Client: The target is ribosomal RNA large subunit methyltransferase H from Clostridia.

Target sequence: MRLRIVCVGKIREKWLSEGIAEYRKRLSRYCETEIVEVPDSPDSLPDKQIAGREGAAILSRVKSSSVVWLMDLSGETMDSAGFSRELMKGFENGGSEITIVIGGSNGFSDEVIDRADRRIRFSDMTFTHPMSRLILLEQCFRAFKIARGETYHK

Starting binder: DPYSIILKEAKEEVEKKFPNNNKSYLDEATDKIMGLLLEFADKGVKLGDYKDEIVKIIKDKLRKEVKVSDEVLEFASKVGIELWVKYIQ

Consultant: The structures and binding effects here, however plausible, are all computed rather than measured.

Client: The first variant combines P2M and L38F. In the binder, Pro2 rests against target Gln49, and Leu38, in helix 2, against target Arg53, Ala56 and Ala57. What happens?

Consultant: Computed binding goes down sharply, and no reliable complex emerges. A phenylalanine ring may be too bulky beside those alanines, but either substitution could be responsible. The starting sequence remains the working design.

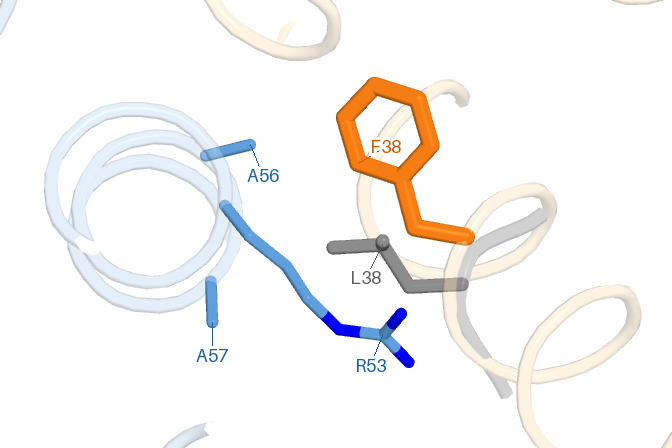
L38F on the earlier pose near target Arg53, Ala56 and Ala57, with the old side chain gray, the new one orange and target residues blue. These views use one predicted model apiece and draw its polar contacts as dashes; a bond that most other predictions lack is treated as absent in the text.

Client: What about L7M? Leu7, in binder helix 1, lies against target Glu111.

Consultant: It underperforms in silico. Met7 contacts target Ala56 and Leu59 instead, while binder Met34 loses its contact with Ala56. The two methionines may compete for one patch.

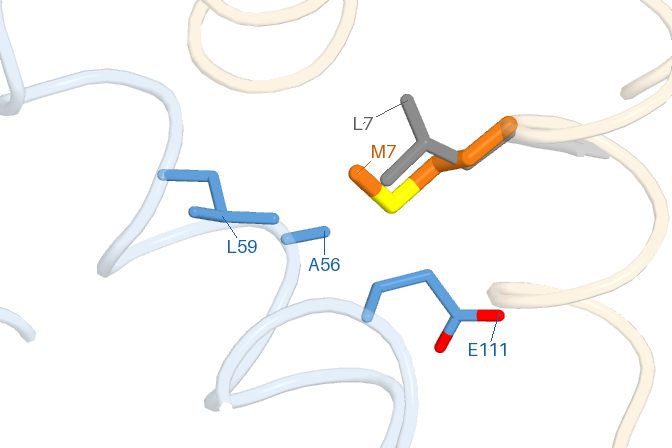
L7M with target Ala56, Leu59 and Glu111.

Client: Next come D1N and D31E. The binder's terminal Asp1 touches target Lys48 and Gln49, and Asp31, in helix 2, touches target Leu59.

Consultant: The pair is expected to reduce affinity greatly. Both changes look conservative, yet the binding position becomes uncertain, and this variant cannot tell us which matters.

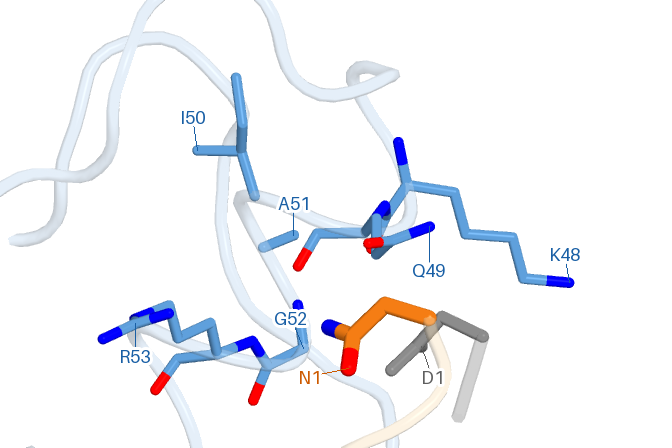
D1N on the earlier pose near target Lys48 and Gln49.

Client: And L7I with L38I, replacing the leucines that meet target Glu111 and the patch around Arg53?

Consultant: That scores far below the working design, with no dependable pose. Isoleucine branches close to the backbone, which might disturb helix packing at either site.

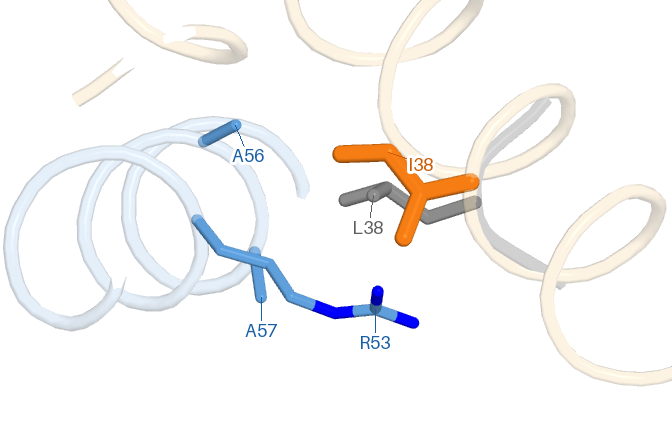
L38I on the earlier pose near target Arg53, Ala56 and Ala57.

Client: How does D1N fare alone, beside target Lys48 and Gln49?

Consultant: It is predicted to be harmless, though it brings no gain and is not kept. Asn1 touches the same two residues, so the negative charge seems dispensable. That points to D31E in the earlier pair.

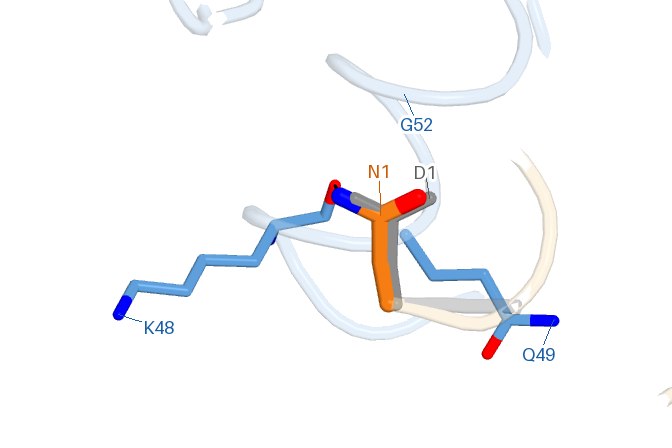
D1N with target Lys48, Gln49 and Gly52.

Client: Take E39P with D42N, both in binder helix 2. Glu39 has no lasting target contact, while Asp42 forms a salt bridge with target Arg53.

Consultant: Computed binding goes down steeply, and the model cannot place the binder reliably. Proline could kink the helix, and asparagine lacks the charge for the bridge. Either might be enough.

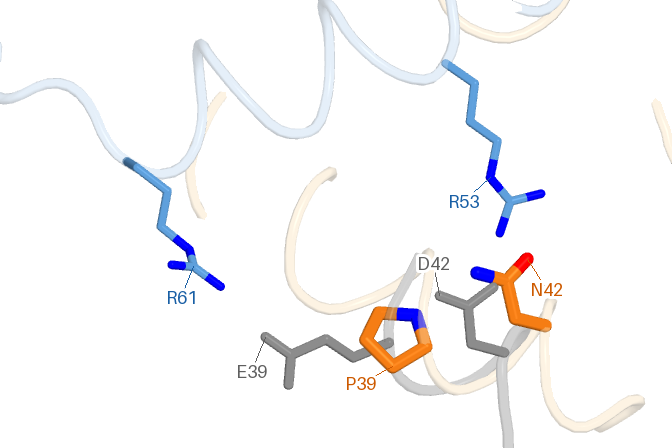
E39P and D42N on the earlier pose near target Arg53 and Arg61.

Client: What does D42L do by itself, at that bridge to target Arg53?

Consultant: It is predicted to be very harmful, leaving no trustworthy complex. Leucine, like asparagine, is uncharged, so I infer that pairing with the arginine helps anchor the binder.

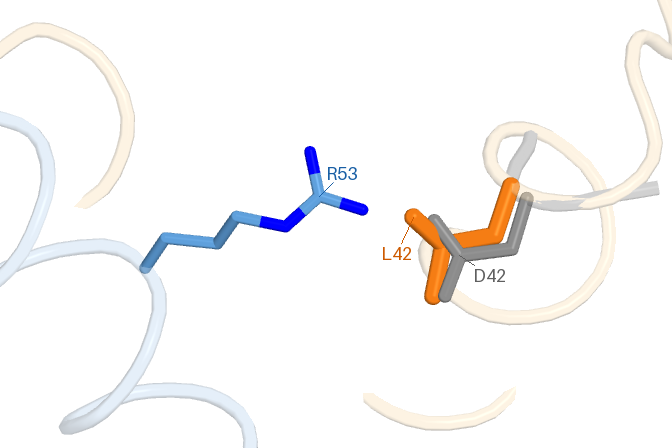
D42L on the earlier pose near target Arg53.

Client: How about D31E with M34F? Binder Asp31 touches target Leu59, and Met34 sits against target Ala56.

Consultant: The variant underperforms badly in silico, and its docking is uncertain. A rigid ring may fit less easily than flexible methionine, but D31E is already suspect, so M34F cannot be judged separately.

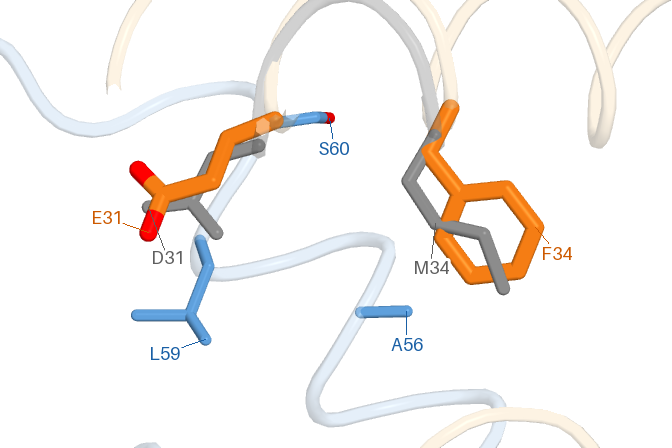
D31E and M34F with target Ala56, Leu59 and Ser60.

Client: And D31E alone, next to target Leu59?

Consultant: It scores far below the working design, without a credible pose, and could account for both earlier pairs containing it. The extra carbon may push the negative charge somewhere unfavorable, though the contacts don't establish why.

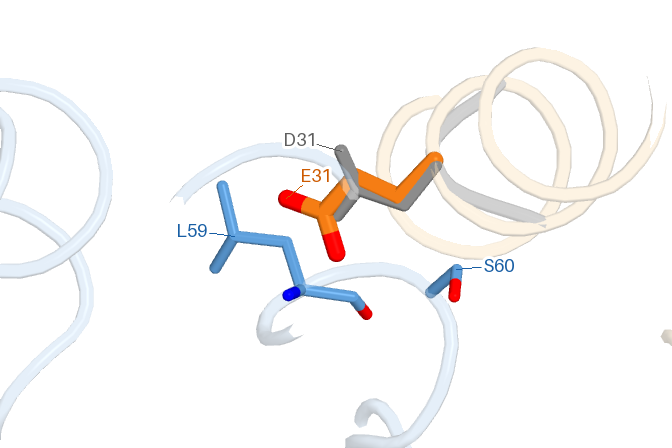
D31E on the earlier pose near target Leu59 and Ser60.

Client: What comes of L7A, at the leucine touching target Glu111?

Consultant: A large reduction in affinity is expected, and no convincing arrangement is found. Alanine probably leaves a gap. Since methionine also loses ground, leucine's shape seems to matter as well as its hydrophobicity.

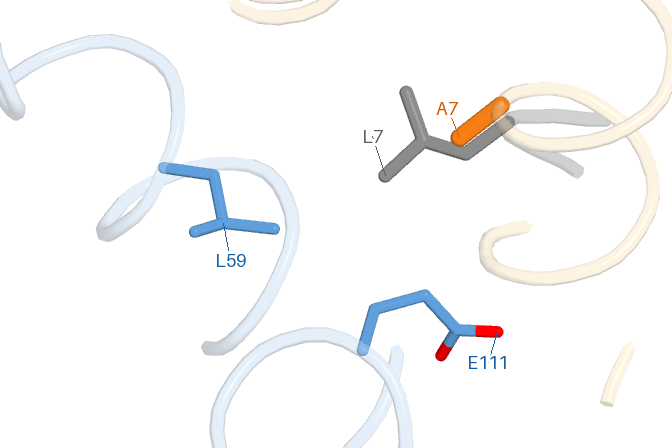
L7A with target Leu59 and Glu111.

Client: Consider D1Y with Y25D. Binder Asp1 meets target Lys48 and Gln49, while Tyr25, in helix 2, only grazes target Ser64.

Consultant: Together they are predicted to be severely harmful, and the binding mode is unresolved. Tyrosine could crowd the terminus, or losing the ring at 25 could unsettle the binder. Neither effect is isolated.

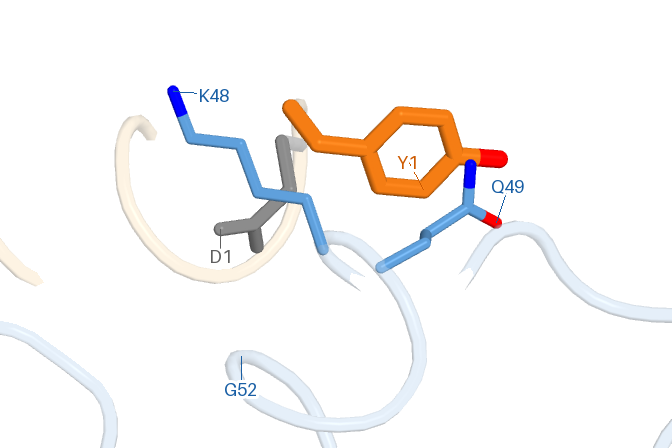
D1Y on the earlier pose near target Lys48, Gln49 and Gly52.

Client: What of E39Q, where the binder's glutamate has no regular partner on the target?

Consultant: Computed binding is essentially unchanged, and the working design keeps Glu39. Glutamine finds no regular partner either, so this charge appears to contribute little.

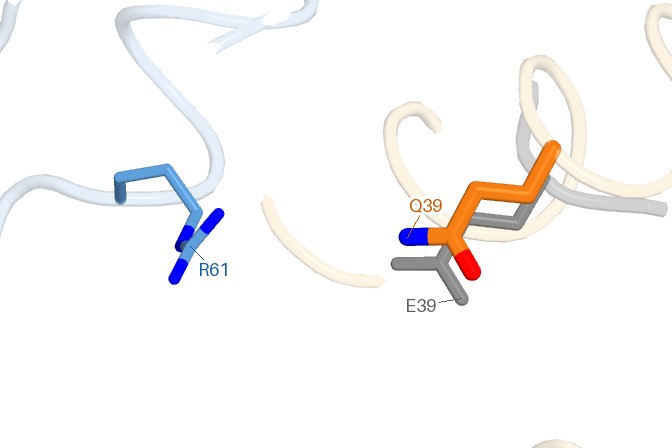
E39Q with target Arg61.

Client: Now Y3E with K11M, both in binder helix 1. Tyr3 lies across target Gln49, Gly52 and Arg53, and Lys11 makes no persistent target contact.

Consultant: The combination underperforms by a wide margin in silico, with no reliable placement. Glutamate cannot cover the surface as a ring does, which is a plausible cause, although K11M may contribute.

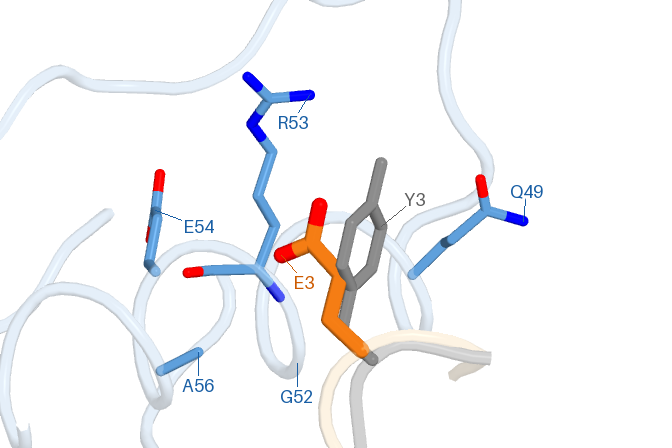
Y3E on the earlier pose near target Gln49, Gly52 and Arg53.

Client: And Y3H, at the same spot over target Gln49, Gly52 and Arg53?

Consultant: Computed binding goes down heavily, and the pose is in doubt. Glycine leaves the target's helix exposed to a flat side chain, and histidine's smaller, more polar ring probably covers it less well than tyrosine.

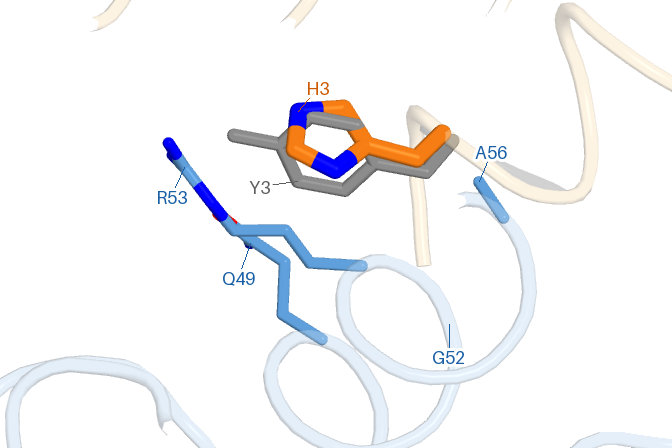
Y3H on the earlier pose near target Gln49, Gly52, Arg53 and Ala56.

Client: What happens with P2E and L38M? Binder Pro2 touches target Gln49, and Leu38 spans target Arg53, Ala56 and Ala57.

Consultant: They are expected to reduce affinity substantially. Glu2 gains a hydrogen bond to Gln49, but Met38 retains only the Arg53 contact. Losing the packing against both alanines may outweigh the new bond, though removing proline could also cost something.

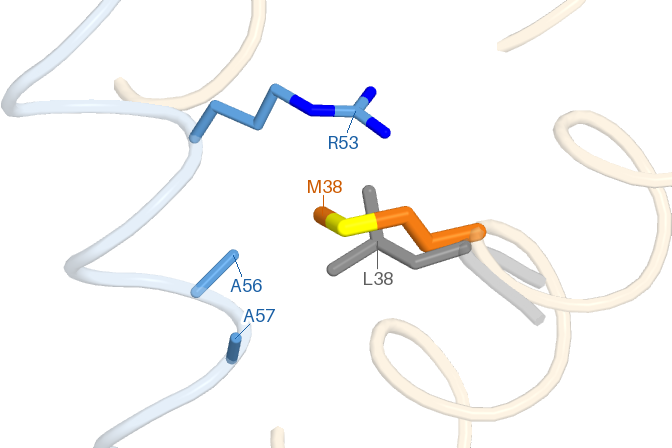
L38M with target Arg53, Ala56 and Ala57.

Client: How does K8R do? Lys8, in binder helix 1, just brushes target Glu111.

Consultant: It is expected to enhance affinity, and this variant becomes the working design. Arg8 forms a salt bridge with Glu111. The charge is the same, so arginine's longer reach and broad guanidinium group probably make the difference.

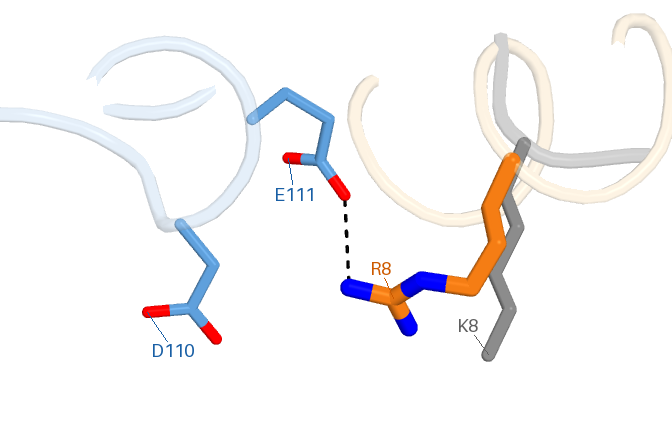
K8R with target Asp110 and Glu111.

Client: On that background, what about D31Y with S77G? Binder Asp31 touches target Leu59, and Ser77, in helix 4, has no consistent target contact.

Consultant: Computed binding goes up, and both are carried forward. Tyr31 lies against Leu59, while Gly77 makes no steady contact. Elsewhere, binder Lys11 gains a salt bridge to target Glu111, and binder Ser4 loses its hydrogen bond to that residue.

An aromatic ring plausibly suits the leucine better than a carboxylate, which suggests glutamate's trouble here is not simply size. Still, no variant separates D31Y from S77G.

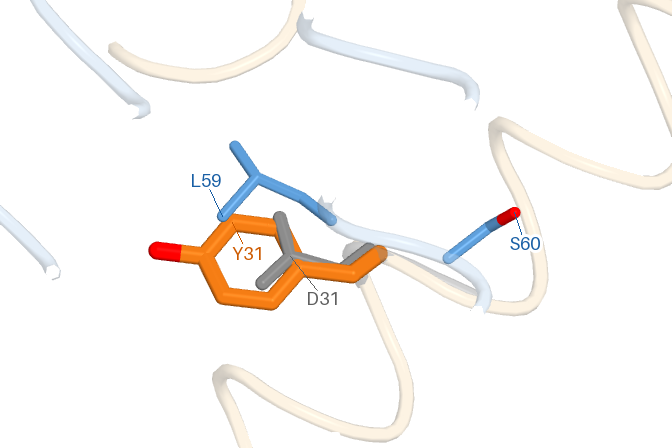
D31Y with target Leu59 and Ser60.

Client: Which design comes out best overall?

Consultant: The one carrying K8R, D31Y and S77G. It far outperforms the start in silico, and its interface is predicted with confidence.

Final binder: DPYSIILREAKEEVEKKFPNNNKSYLDEATYKIMGLLLEFADKGVKLGDYKDEIVKIIKDKLRKEVKVSDEVLEFAGKVGIELWVKYIQ

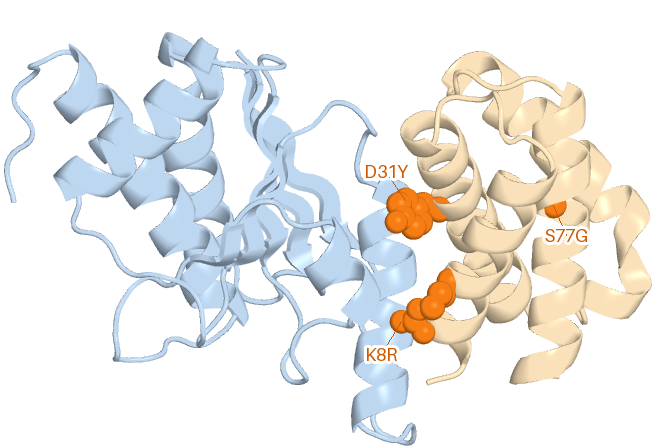
The whole final complex, with the target pale blue, the binder pale orange and side chains that differ from the start as orange spheres.

Client: What does this target want from a binder?

Consultant: The predictions favor close packing along the target helix from Lys48 to Ser60, supported by charge pairs. Binder Tyr3 lays a broad ring over target Gly52 and Arg53. Binder Leu7, Met34 and Leu38 supply aliphatic side chains around target Ala56, and tyrosine at 31 appears to suit target Leu59, though the evidence for Met34, Leu38 and Tyr31 comes from paired substitutions.

Target Arg53 favors an acidic partner, binder Asp42, while target Glu111 favors basic ones, binder Arg8 and Lys11. In the final model, binder Glu28 also hydrogen bonds to target Ser64, and binder Lys32 to the backbone of target Ser60, although neither is varied.

On the binder, the predictions tolerate an amide in place of the acid at 1 or 39. They argue against histidine at 3, alanine or methionine at 7, glutamate at 31 and giving up the charge at 42, and they suggest caution in replacing Leu38, even with another hydrophobic side chain.